The problem with this site on cold shock protein CspC is to cover a patch of exposed aromatic rings on a β-sheet while also satisfying the charged and polar groups around it. Nonpolar side chains suit the rings, but the edges call for well-placed hydrogen bonds and salt bridges.

Target sequence: MVTGTVKFYNRIKSFGFINQDEGEDVFVHESGIVEGPISDNDRVEFDVEKGDKGLKAVNVKKVDG

Starting minibinder, 85 residues: DEEEKLSKEELIESFRKLVRITKKALDSGNPELLIEVLKMMIGDGDDNSETKKKIIEKAKKDLDKFRKFLKRIVDGFEDFLEEES

Modelled complex:
Amino acid sequence: MVTGTVKFYNRIKSFGFINQDEGEDVFVHESGIVEGPISDNDRVEFDVEKGDKGLKAVNVKKVDG
Amino acid sequence: DEEEKLSKEELIESFRKLVRITKKALDSGNPELLIEVLKMMIGDGDDNSETKKKIIEKAKKDLDKFRKFLKRIVDGFEDFLEEES
């Protein structure tokens, strides 16, 4: 489980990108968010899954800081 | 509520379109096309416009970083699309 800051989240298209505190930016789709909604600059904790081509965030939850 | 979200089928088609357009923009090397694609991805809406302006300005300053950022987004779209098929 890691933490990061939401770089942006497009509510209409239901995807965004998270800037990990330590690591590369990761893709997030709404289906990977368990405690939302999330917005730009929100602090979140999440797990990173490896897909065939890149990383994605799952179990995304907002945190207070 | 009414302009909030696309259906699953509409999302899949939107992602496929974005992948196609983004790959064309990356191949072209045209910075205006790259910025236009970025605007489509992050949204041109009124909310959070300062954050979005910052992202766009950062992209204009360092196009190599911006190209890498777009490639990572495309990778995420393609992985999502494969899981849905």
């Amino acid at each position: 489980m890691v933490t990061g800051t939401v770089k942006f989240y497009n509510r209409i298209k239901s995807f965004g990108f998270i800037n990990q505190d330590e690591g590369e930016d990761v893709f997030v789709h709404e289906s990977g968010i368990v405690e939302g909604p999330i917005s730009d600059n929100d602090r979140v904790e999440f797990d990173v899954e490896k897909g065939d081509k890149g990383l994605k965030a799952v179990n995304v939850k907002k945190v207070d800081g | 509520d009414e302009e909030e979200k696309l259906s699953k089928e509409e999302l899949i088609e939107s992602f496929r379109k974005l992948v196609r357009i983004t790959k064309k923009a990356l191949d072209s090397g045209n910075p205006e096309l790259l910025i236009e694609v970025l605007k489509m991805m992050i949204g041109d809406g009124d909310d959070n416009s300062e954050t979005k302006k910052k992202i766009i300005e950062k992209a204009k300053k360092d196009l190599d970083k911006f190209r890498k950022f777009l490639k990572r987004i495309v990778d995420g779209f393609e992985d999502f699309l494969e899981e849905e098929s």

All structures and changes in binding here are computed, and none has been checked by experiment. Each design is compared with the parent, meaning the best design up to that point.

## Design 1: M40L

M40L leaves the ranking essentially unchanged and is not kept. In the binder's helix 2, methionine and leucine alike only graze target Asn10 and Lys13, so there is little to gain or lose.

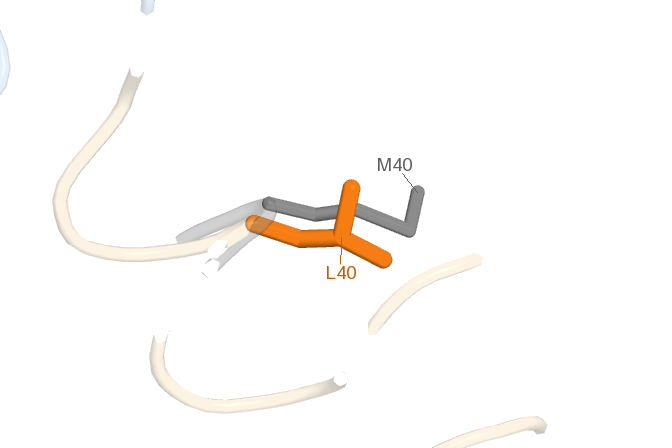
M40L, with no target residue near enough to draw; close-ups show old side chains in gray, new ones in orange and target residues in blue. These views use one predicted model apiece and draw its polar contacts as dashes; a bond that most other predictions lack is treated as absent in the text.

## Design 2: F80M

F80M is predicted to weaken binding, so the parent stays. Phe80 in helix 4 rests against target His29, and a flat ring may suit that imidazole better than a flexible chain. The methionine cannot be placed reliably, so this explanation is tentative.

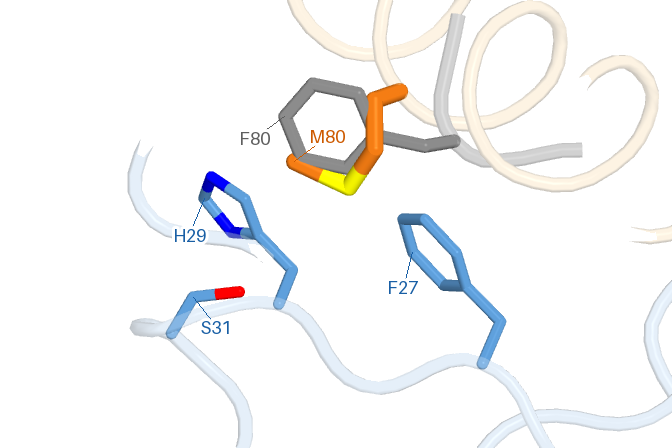
F80M with target Phe27, His29 and Ser31.

## Design 3: L11Q

L11Q ranks higher and becomes the parent. Leu11 in helix 1 lies against target Lys13 and Ser14, whereas glutamine hydrogen-bonds to target Ser14 and His29. An amide probably fits these polar neighbors better than a hydrocarbon does. Binder Leu6 also settles against target Ile12 and Lys13.

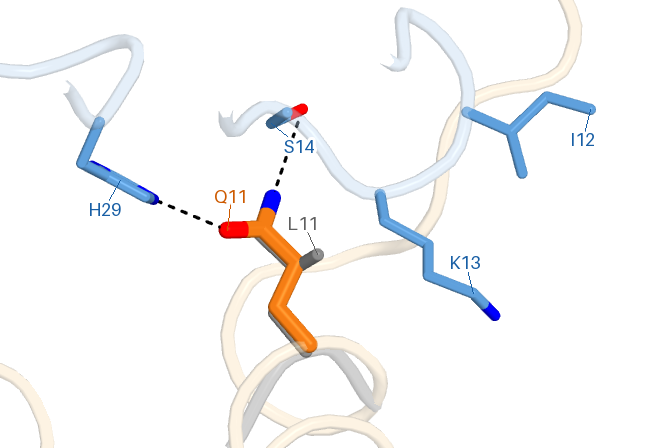
L11Q with target Ile12, Lys13, Ser14 and His29.

## Design 4: K5W

With K5W, predicted binding weakens, and the mutation is dropped. Lys5, in the N-terminal loop, touches target Ile12 and forms a salt bridge with target Glu30. Tryptophan finds no lasting contact, and neighboring Leu6 loses its packing and its backbone hydrogen bond to target Ile12. Lysine seems to help hold this loop in place.

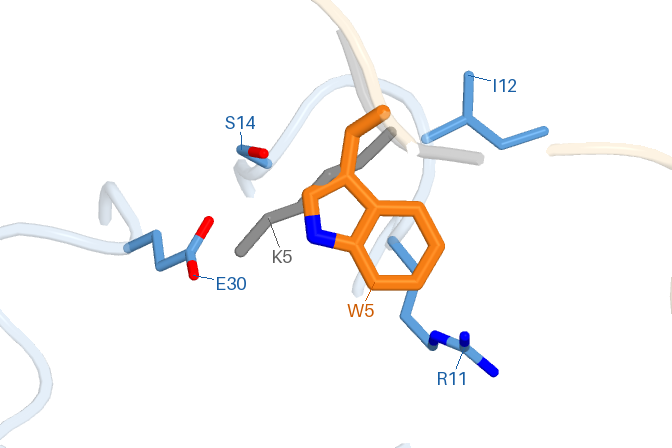
K5W with target Arg11, Ile12, Ser14 and Glu30.

## Design 5: L6I, I42V, E83P

Together, L6I, I42V and E83P rank far lower and are discarded. Ile6 lacks leucine's contacts with target Ile12 and Lys13, and Pro83 gives up helix 4's salt bridge to target Lys56. Val42 in helix 2 still meets target Phe8, as isoleucine does. Losses at both ends of the chain could explain the drop, but their shares are unknown.

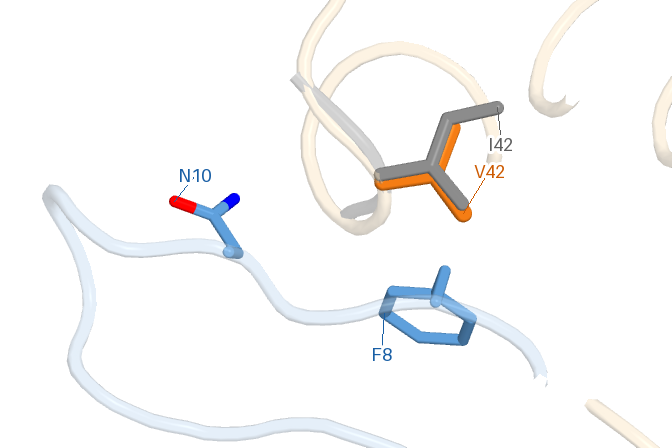
I42V with target Phe8 and Asn10.

## Design 6: E4W, K5W, S14Q, F77L

The combination of E4W, K5W, S14Q and F77L ranks about level with the parent, which stays. Neither tryptophan engages the target, and the loop contacts of binder Lys5 and Leu6 disappear again. Binder position 14 still only brushes target Lys13, while Leu77 retains phenylalanine's packing on target Phe15 and Phe27. New contacts from helix 1 to target Lys13, Phe15 and His29 may offset the cost of K5W.

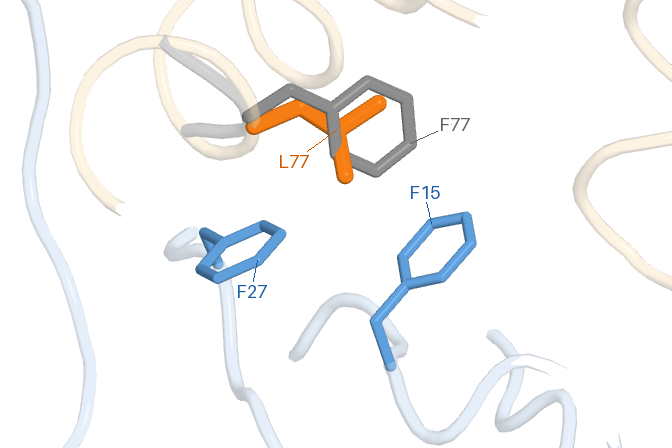
F77L with target Phe15 and Phe27.

## Design 7: D75N

D75N makes no appreciable difference to predicted binding and is set aside. Both side chains, in helix 4, lie against target Lys53, so the negative charge appears dispensable.

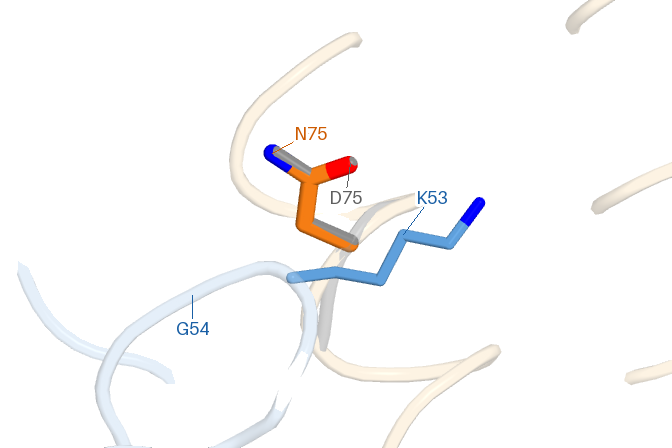
D75N with target Lys53 and Gly54.

## Design 8: F77M

After F77M the ranking holds steady, and the parent is retained. Methionine covers target Phe15 and Phe27 as phenylalanine does, suggesting that this helix 4 position needs nonpolar bulk but not necessarily a ring.

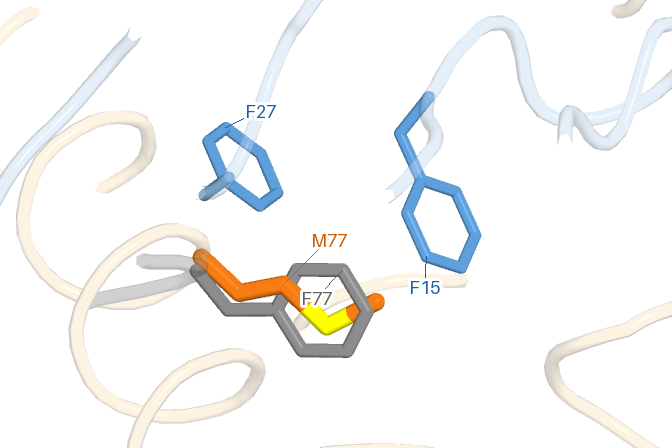
F77M with target Phe15 and Phe27.

## Design 9: E2V

E2V is predicted to be about neutral and is not adopted. Neither residue at this N-terminal position stays in touch with the target.

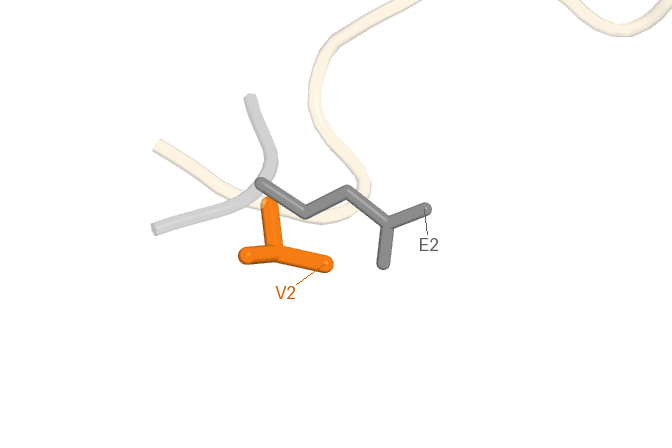
E2V, with no target residue within drawing range.

## Design 10: F15L

F15L ranks lower and is rejected. The binder's Phe15, in helix 1, spans target Phe15 and His29, but leucine reaches only the former. Binder Phe69 and Ile73 also lose contact with target Phe8, hinting that the larger ring helps seat the whole bundle.

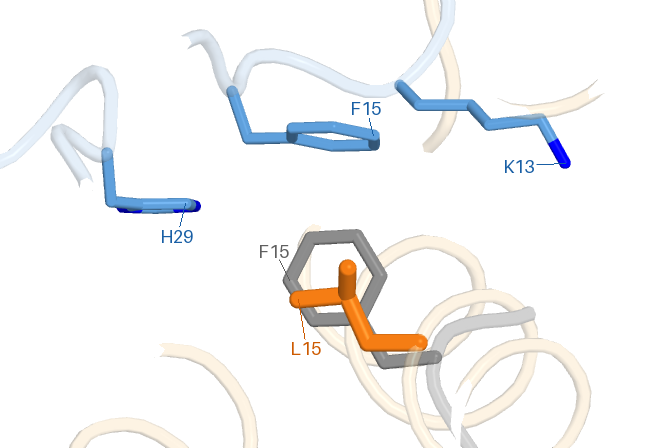
Binder F15L with target Lys13, Phe15 and His29.

## Design 11: D1G, E3V, T51N, F77M

D1G, E3V, T51N and F77M are jointly predicted to strengthen binding, and all carry forward. Position 1 remains free of the target, while Val3 packs against target Arg11, which glutamate only skims. In helix 3, Thr51 touches target Asp40 and hydrogen-bonds to target Asn41; asparagine instead bonds to Asp40 and the backbone of target Lys7. Met77 keeps the existing packing and is neutral alone in design 8. That makes positions 3 and 51 plausible contributors, though neither is tested separately.

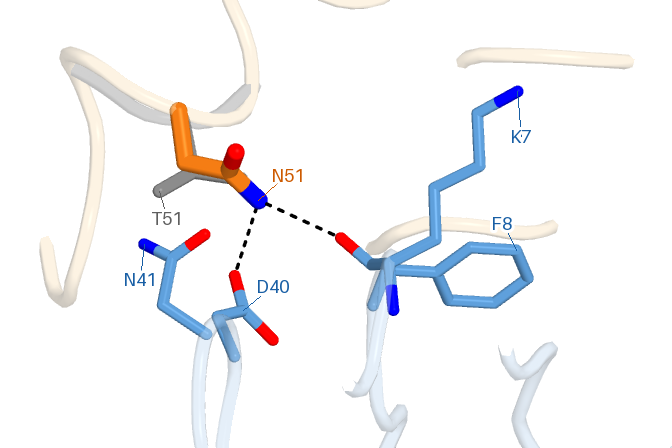
T51N with target Lys7, Phe8, Asp40 and Asn41.

## Design 12: F69M

F69M ranks higher, giving a new parent. Phe69 in helix 4 contacts target Lys7, Phe8 and Phe17, and methionine keeps Lys7 and Phe17 but leaves Phe8. The contacts do not explain the gain, though a flexible chain might fit with less strain.

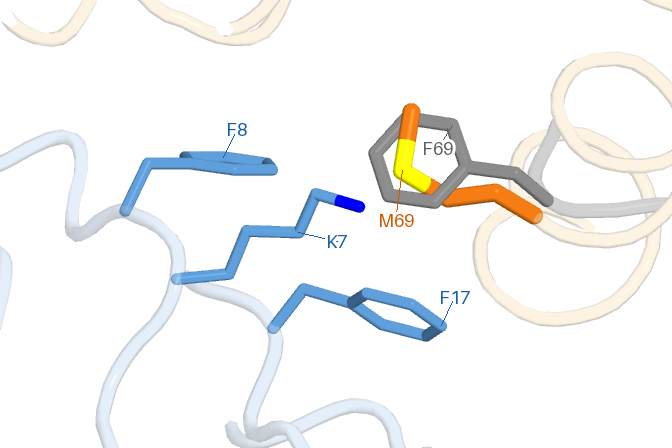
F69M with target Lys7, Phe8 and Phe17.

## Design 13: L34M, L63S, D75N

Predicted binding strengthens with L34M, L63S and D75N, and the set is kept. Positions 34 in helix 2 and 63 in helix 4 have no persistent target contact before or after. Asn75 preserves the packing on target Lys53 and now hydrogen-bonds to its backbone, while binder Asn48 leaves target Asp40. The new bond may help, but D75N alone is neutral on an earlier parent, so the cause remains open.

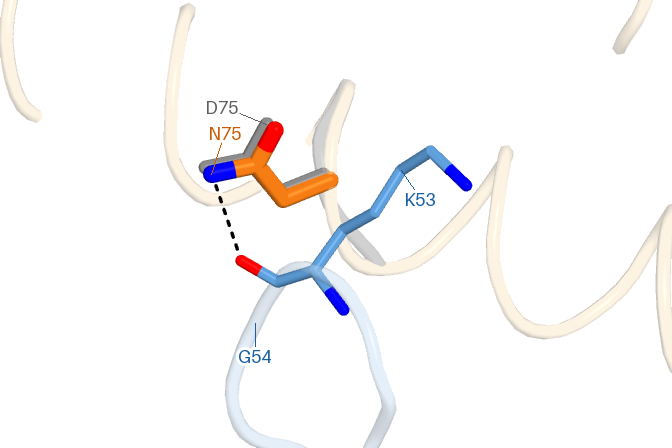
D75N with target Lys53 and Gly54.

## Design 14: M77Y

M77Y is predicted to weaken binding sharply and goes no further. Tyrosine still sits on target Phe15 and Phe27, but binder Lys5, Leu6 and Leu18 lose contacts with target Ile12 and Lys13. Since phenylalanine is tolerated here in earlier parents, the likely trouble is the added hydroxyl, which may crowd a nonpolar spot and shift the binder.

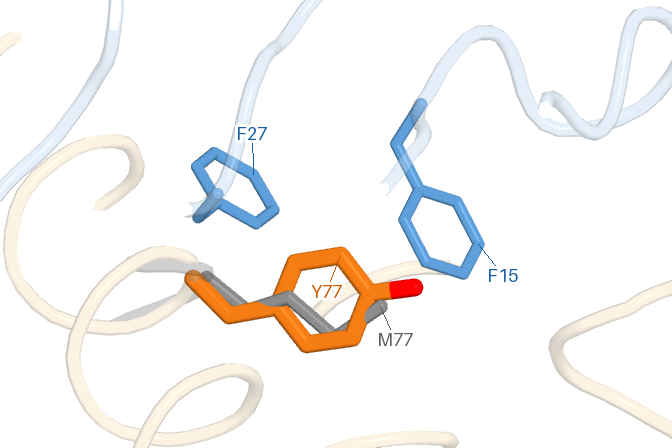
M77Y with target Phe15 and Phe27.

## Design 15: L6K, F15L, I73V, F80L

Combining L6K, F15L, I73V and F80L ranks far lower, so the parent stands. Lys6 lets go of target Ile12 and Lys13, and binder Lys5 loses its salt bridge. Leu15 makes only glancing contact where phenylalanine meets target Phe15, Phe27 and His29. Val73 in helix 4 trades target Phe8 for Phe27, while Leu80 still reaches target His29. F15L is unfavorable alone in design 10, but may not account for the whole drop.

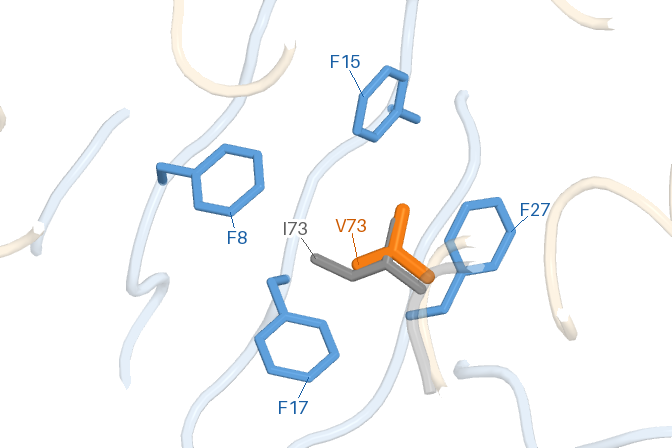
I73V with target Phe8, Phe15, Phe17 and Phe27.

## Design 16: E4L, I42R, N51W

E4L, I42R and N51W give much weaker predicted binding and are not retained. Position 4 stays peripheral. Arg42 keeps isoleucine's contact with target Phe8 and adds a salt bridge to target Asp40, but Trp51 loses asparagine's hydrogen bonds, and binder Ile55 leaves target Lys7 and Phe8. The new charge pair apparently cannot offset the disruption along helix 3, although no single mutation can be blamed.

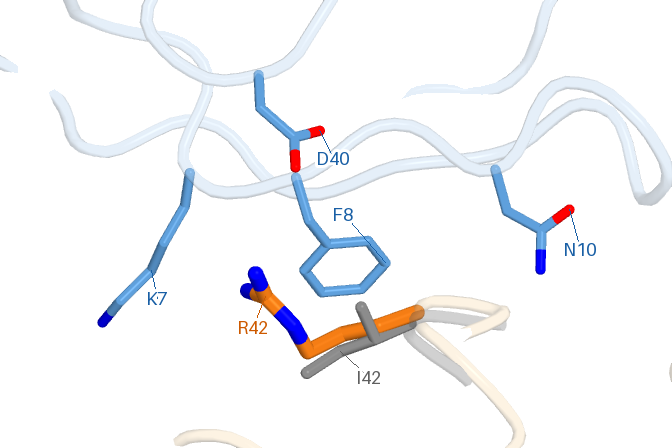
I42R with target Lys7, Phe8, Asn10 and Asp40.

## What the target wants

The best overall is design 13, which ranks far above the start and has a confidently predicted interface. It carries D1G, E3V, L11Q, L34M, T51N, L63S, F69M, D75N and F77M.

Final sequence: GEVEKLSKEEQIESFRKLVRITKKALDSGNPELMIEVLKMMIGDGDDNSENKKKIIEKAKKDSDKFRKMLKRIVNGMEDFLEEES

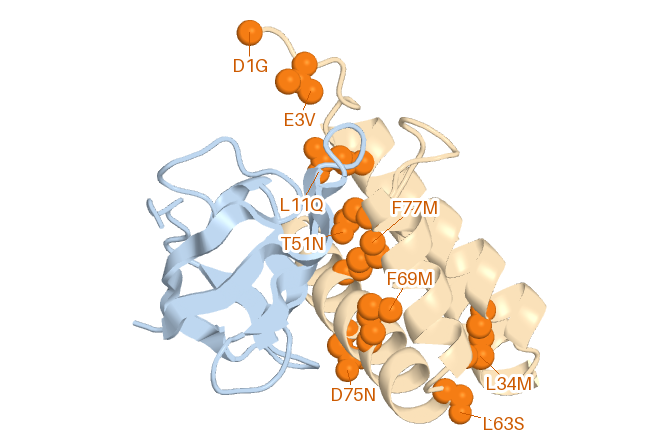
The final complex, with the target pale blue, the binder pale orange and side chains that differ from the start as orange spheres.

The predictions favor a nonpolar cover over target Phe8, Phe15, Phe17 and Phe27, supplied by binder Phe15, Met41, Ile42, Ile55, Met69, Ile73 and Met77. Rings are preferred at binder positions 15 and 80, both beside target His29. Methionine is preferred at 69, while 77 accepts either methionine or phenylalanine.

Around the rim, the predictions favor amides that can hydrogen-bond: binder Gln11 and, with less direct evidence, Asn51 and Asn75. Binder Lys5 and Leu6 hold the edge at target Ile12. The final model also pairs binder Lys5, Arg72 and Glu83 with target Glu30, Glu24 and Lys56, respectively, and binder Asp79 bonds to the backbone of target residues 52–54.

In the binder, avoid tyrosine at 77, leucine at 15, methionine at 80 and tryptophan alone at 5. Be wary, too, of replacing Leu6 or putting bulk at 51, though those warnings rest on combined mutations.